The target was a DJ-1/PfpI family protein from Legionella pneumophila.

Target sequence: MPTSKKILMIVGDFNEDLEVYFPYQAMLMNNYLIDTVSPGKNKGDFIQTAVHDLDKPHLQSYTEKLGHLFPITADFSKITLKDYDALIIPGGRAAEYQRLNKDILAITRHFHETNKPIACICHGIQILAEALRNPVI

Starting nanobody, numbered sequentially along the chain: QVQLQESGGGLVQAGGSLRLSCAASGNISSINNWGWYRQAPGKEREFVAGIFLSYPYYADSVKGRFTISRDNAKNTVYLQMNSLKPEDTAVYYCAAPSYESRGPYWGQGTQVTVSS

Predicted structure:
Amino acid sequence: MPTSKKILMIVGDFNEDLEVYFPYQAMLMNNYLIDTVSPGKNKGDFIQTAVHDLDKPHLQSYTEKLGHLFPITADFSKITLKDYDALIIPGGRAAEYQRLNKDILAITRHFHETNKPIACICHGIQILAEALRNPVI
Amino acid sequence: QVQLQESGGGLVQAGGSLRLSCAASGNISSINNWGWYRQAPGKEREFVAGIFLSYPYYADSVKGRFTISRDNAKNTVYLQMNSLKPEDTAVYYCAAPSYESRGPYWGQGTQVTVSS
């Protein structure tokens, strides 16, 4: 193929472990280029993933165990949004603070406004919902 | 529980090549990302190259000149450094993150000196 698609993946501490690893590997298996970024982080930094604790199914919600250190492969402050073809937003606890981050919301709006695909997983949908929120409604 | 040992450093003239190795021992099944970092005198340690699963990524300053690779059978990661420049002079450290510690495991470092 003459040009590979390039994917932006916004990650953060306490993303659900499988929700970052699986999409990352899936993109590589399809020969896409993929960068992982997080506000305030650069290449060589990490986020700490979390694993859903399934041992307490009687509770109305869940707690988590620590997952892996997941790498940041691009500098958040240096990304050029027009170079990316799609956005991936994994879920987990990270969405609780990511949906309040104005830079993440602005990035998300860019992909929406330029008609580029946005994939949200689990609680990652909260970022999309907040980015597209109509304040009149 | 993971120990990392670098080797392959040395003195080389500008334009030359070196290959660094980092051998891991201990509970290596927990290692999913390997990295090379370097620290020149009077400077902060900086990222050089990483390999996550099988996907390599590089600092801008070395992209196109350095190649990271891994050999799972030998539990070893390599850094092939080509077209070396004097500004590549530094102590090079191997790093591997693990759940079993609160930060990456670090090797002791290997000196790379590039003369002009």

All structures and effects described here were computed predictions, not measurements.

The first design mutated Y to S at position 57 (CDR2) and Y to T at position 99 (CDR3) of the starting nanobody, which had no reliable pose on the target. In our computational screen, the pair was predicted to weaken binding. No credible pose emerged to explain why, and the starting nanobody remained the parent.

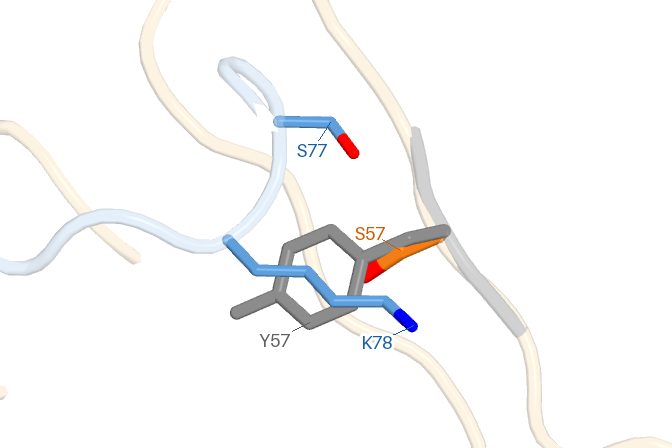
Y to S at position 57 near target S77 and K78, with the parent overlaid on the new pose, the old side chain gray, the new one orange and target residues blue. Only one of the repeated predictions is pictured each time, with dashes for its possible hydrogen bonds; only those that persist from model to model count as bonds in the text.

The next design changed N to Y at position 32 in CDR1, which had no dependable contacts. After this mutation, the predicted affinity was lower. The placement stayed uncertain, leaving no structural explanation, and the mutation was dropped.

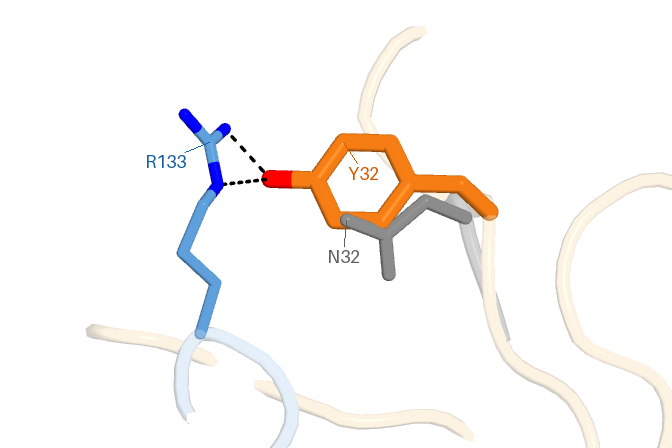
N to Y at position 32 near target R133, with the parent overlaid on the new pose.

Next came N to W at position 33 in CDR1, likewise without established contacts. Scoring suggested much better binding. The nanobody now had a well-defined pose, with W33 against target F46 and P71. A broad indole ring suits such aromatic and proline surfaces, and probably anchored the complex. This design became the parent.

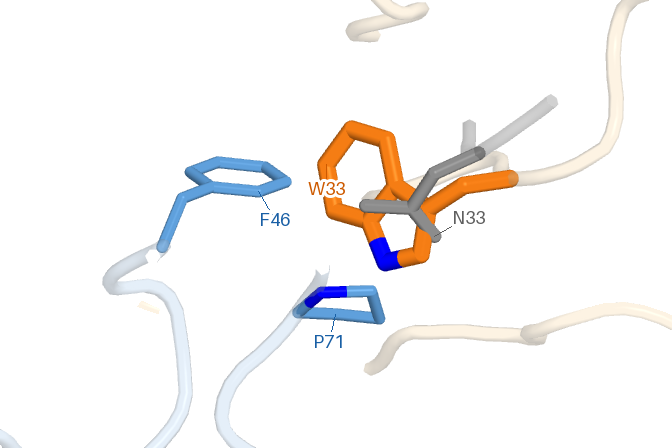
N to W at position 33, with target F46 and P71.

One design combined L to A at position 53, Y to M at 55, Y to G at 57 and G to L at 103. In the parent, L53 lay against target Y24, Q25 and L28, while Y55 touched target L28 and hydrogen-bonded to target D35. Y57 rested on target T73, and G103 grazed target L69. The screen predicted much weaker binding. The pose became unreliable, perhaps because CDR2 lost so much contact surface at once, and the parent was kept.

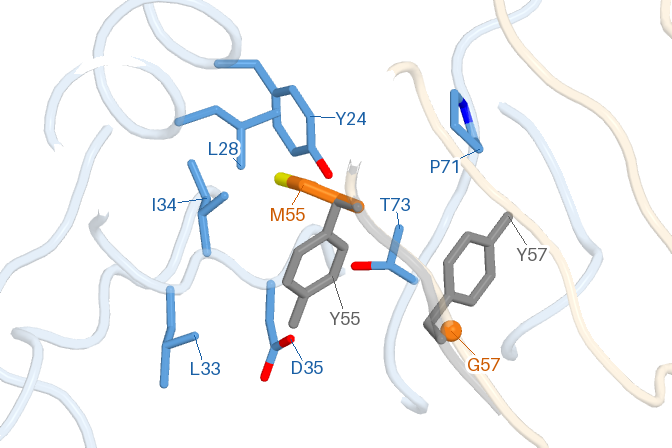
Y to M at position 55 and Y to G at 57, overlaid on the parent's pose near target L28, D35 and T73.

Another changed L to M at position 53 and Y to G at 55, the residues that together covered target Y24, Q25, L28 and D35. The modelled affinity fell. M53 reached target Y21, Y24 and Q25, but G55 made no lasting contact. Nanobody S54 picked up target L28 and a hydrogen bond to target Y24, while nanobody F52 lost target Y21. The lost aromatic packing may have outweighed the gains, and neither mutation was kept.

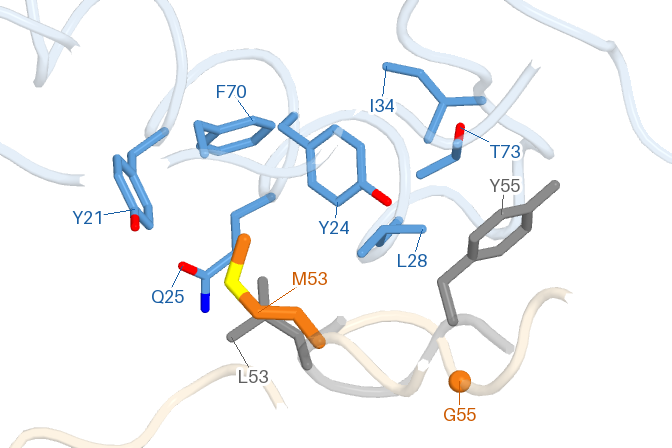
L to M at position 53 and Y to G at 55, with target Y21, Y24, Q25 and L28.

The following design carried W to V at position 33, L to V at 53, Y to Q at 57 and Y to D at 58. The first three had packed against the target around F46, Y24 and T73 respectively, and the backbone of Y58 had hydrogen-bonded to target K43. Scoring suggested far poorer binding. No trustworthy pose remained. Shrinking the W33 anchor was a plausible but unisolated cause, and the parent stayed.

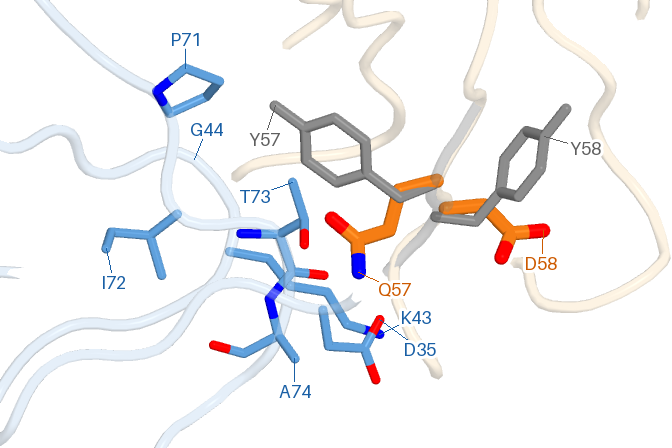
Y to Q at position 57 and Y to D at 58, overlaid on the parent's pose near target K43 and T73.

Two aromatic swaps followed: W to F at position 33, which sat on target F46 and P71, and Y to W at 57, which sat on target T73. In the screen, they were predicted to weaken binding greatly. The model no longer placed the nanobody reliably, suggesting that ring size or shape mattered at one or both sites. Both were discarded.

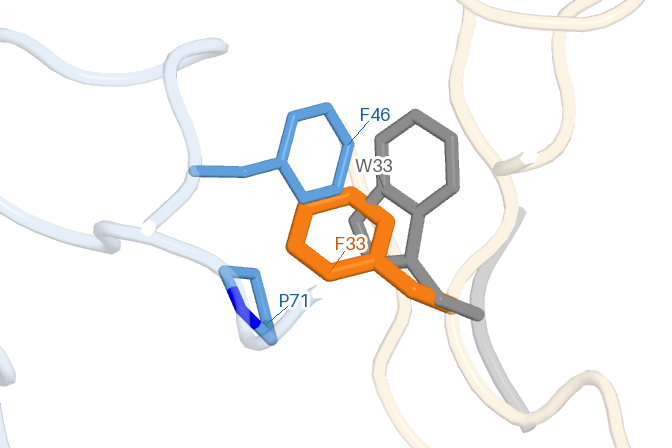
W to F at position 33, overlaid on the parent's pose beside target F46 and P71.

Y to F at position 57 was then paired with S to N at 98. The old residues had rested on target T73 and brushed target L69, respectively. Afterwards the computed affinity was much lower. The pose was again uncertain, and the parent's contacts did not explain so large an effect from such modest changes. The parent was retained.

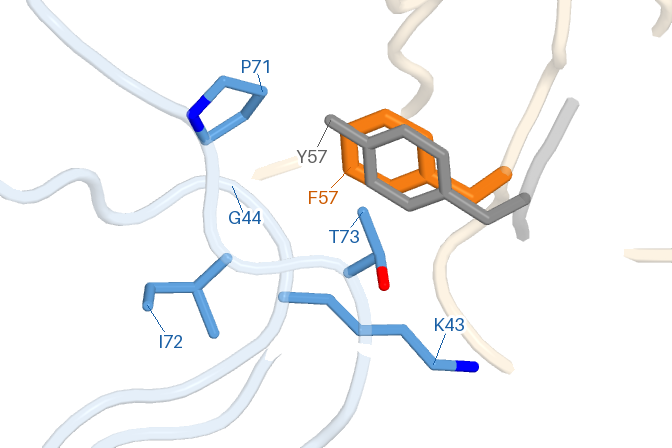
Y to F at position 57, with target K43, P71 and T73.

A CDR2 design combined F to G at position 52, L to I at 53, S to T at 54 and Y to K at 58. F52 had packed against target Y21, Y24, F70 and P71, and L53 against target Y24, Q25 and L28. S54 had skimmed target L28, and the Y58 backbone had bonded to target K43. Scoring pointed to much poorer binding. No dependable pose survived, possibly because glycine emptied the hydrophobic site that F52 had filled. None of the mutations was kept.

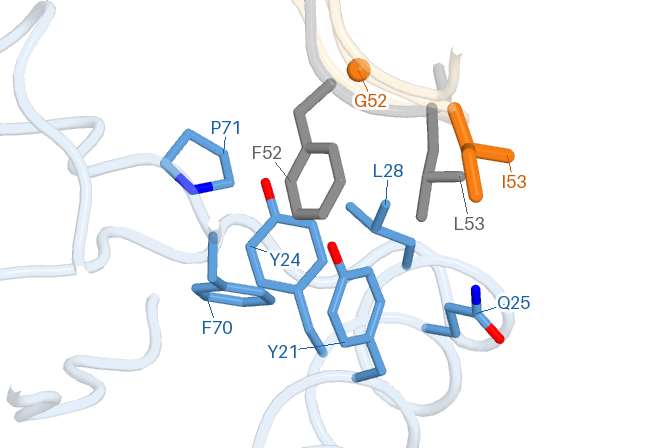
F to G at position 52 and L to I at 53, overlaid on the parent's pose near target Y21, Y24, F70 and P71.

Y to S at position 57 was then tested alone, replacing the ring that lay on target T73. The screen predicted a large loss of binding. The pose became unreliable, implying that serine was too small to replace the tyrosine's packing. The parent kept Y57.

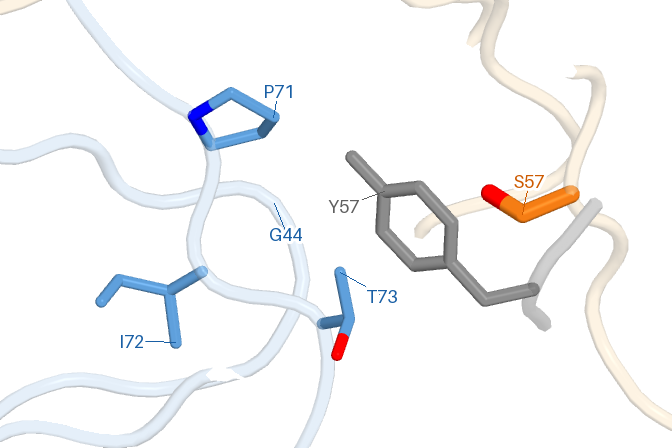
Y to S at position 57, with target P71, I72 and T73.

The next design changed L to F at position 53 and Y to M at 99. L53 had contacted target Y24, Q25 and L28, whereas Y99 had no consistent partner. After these mutations, the predicted affinity was higher. F53 packed against target Y21, Y24 and Q25, and M99 reached target H68. A ring beside two target tyrosines and the added CDR3 contact could each have helped. This design became the parent.

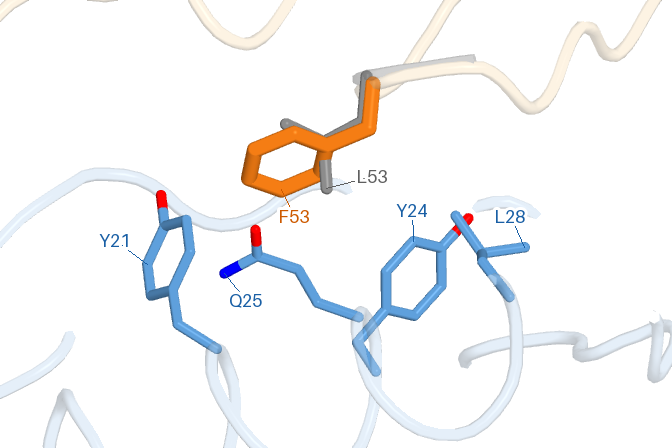
L to F at position 53, with target Y21, Y24, Q25 and L28.

A to E at position 59 came with P to Y at 97, where the old residues only grazed target K43 and L69, respectively. Scoring suggested better binding. E59 remained marginal, but Y97 packed on target H68 and L69 and hydrogen-bonded to the L69 backbone. Nanobody M99 gained target Y21, and nanobody R102 met target H68 and bonded to the target G67 backbone. Closer CDR3 engagement seemed the likelier cause, and both mutations were carried forward.

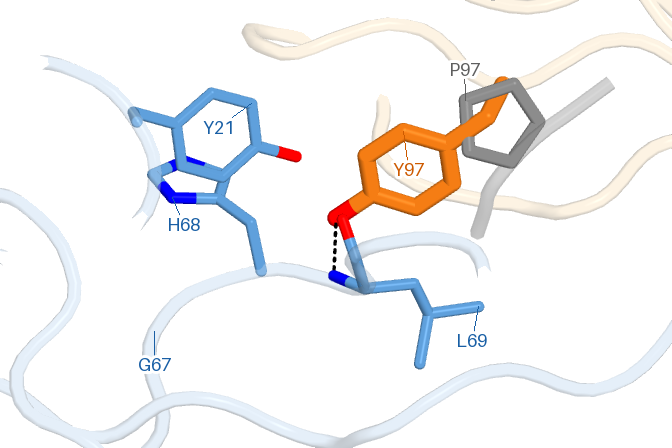
P to Y at position 97, with target G67, H68 and L69.

Next were F to L at position 52, within the target's Y21, Y24, F70 and P71 cluster, and Y to H at 97, on target H68 and L69. The screen predicted weaker binding. H97 preserved the tyrosine's contacts, but L52 lost target Y21. Nanobody Y55 lost target L28 and D35, and nanobody Y57 lost target K43. New hydrogen bonds, from nanobody N32 and Y57 to target Y21 and Y24 respectively, apparently did not offset the looser CDR2 packing. The parent stayed.

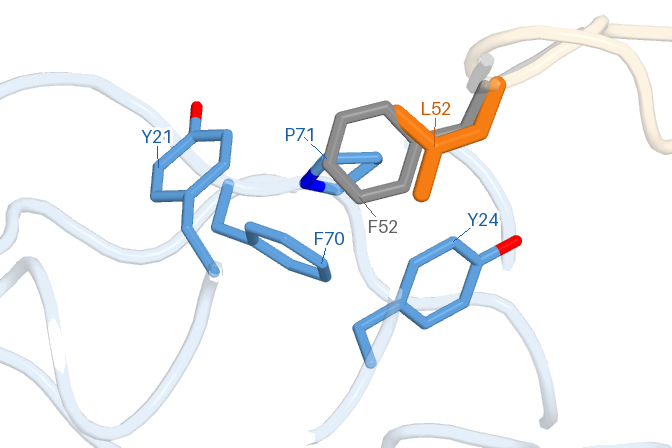
F to L at position 52, with target Y21, Y24, F70 and P71.

Another design changed M to S at position 99 and R to S at 102. M99 had touched target Y21 and H68, and R102 target G67 and H68. The expected affinity was about the same. Both serines barely reached the target, while nanobody P104 gained packing on target F46. The lost contacts were perhaps dispensable or compensated, and the parent was kept.

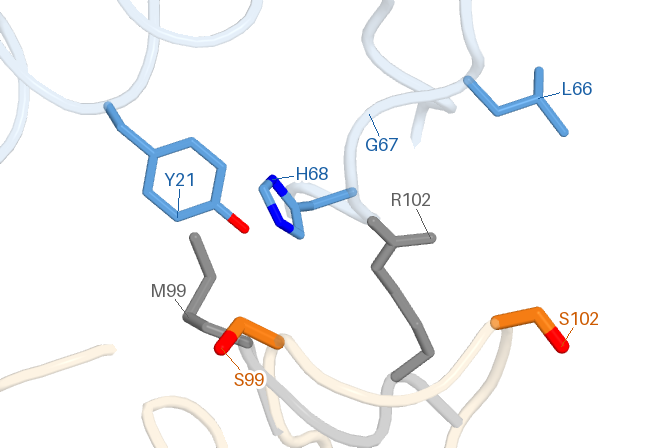
M to S at position 99 and R to S at 102, with target Y21, G67 and H68.

A further design combined S to G at position 54, Y to V at 55, R to S at 102 and G to N at 103. S54 had grazed target L28, and Y55 had packed on it and bonded to target D35. R102 had engaged target G67 and H68, and G103 had brushed target L69. Scoring suggested better binding. V55 kept the L28 contact, G54 made no steady one, and S102 and N103 only skimmed target L69. Nanobody P104 again gained target F46. Compact hydrophobic packing apparently sufficed at position 55, though no single mutation could be credited. All four were kept.

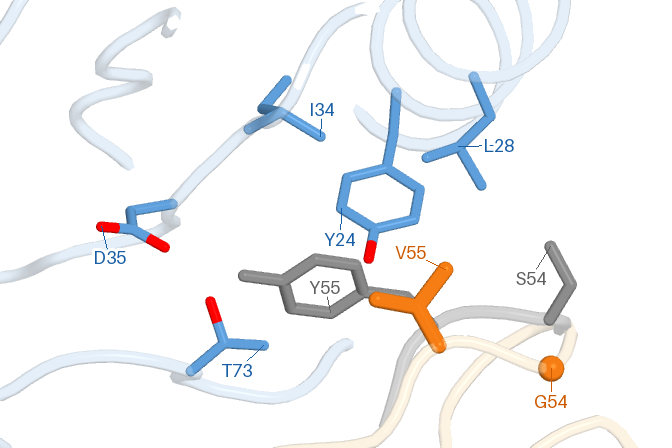
Y to V at position 55 and S to G at 54, with target Y24, L28 and D35.

This was the best design overall, with a confidently modelled interface and far stronger predicted binding than the start.

Final sequence: QVQLQESGGGLVQAGGSLRLSCAASGNISSINWWGWYRQAPGKEREFVAGIFFGVPYYEDSVKGRFTISRDNAKNTVYLQMNSLKPEDTAVYYCAAYSMESSNPYWGQGTQVTVSS

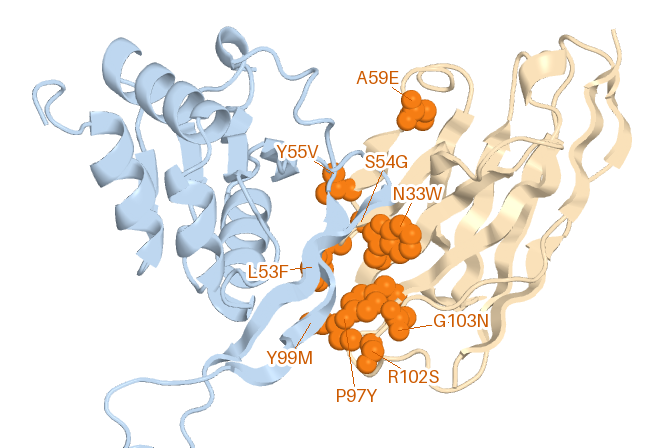
The final complex, with the target pale blue, the nanobody pale orange and side chains that differ from the start as orange spheres.

Overall, the predictions favored aromatic packing. The clearest cases, each tested alone, were nanobody W33 on target F46 and P71, and nanobody Y57 on target T73. They also favored phenylalanines at 52 and 53 against the target's Y21 and Y24 patch, a hydrophobic residue at 55 on target L28, and tyrosine at 97 against target H68 and L69.

Polar support came from the nanobody's Y58 backbone bonding to target K43, its Y37 bonding to the target G44 backbone, and its D60 forming salt bridges with target K43 and K78. Nanobody E59 and D60 both lay near target D75, so more negative charge there looked unpromising. Long side chains at 99 and 102 seemed optional. The predictions argued against shrinking W33 or F52 or replacing Y57, although most of that evidence came from combined mutations.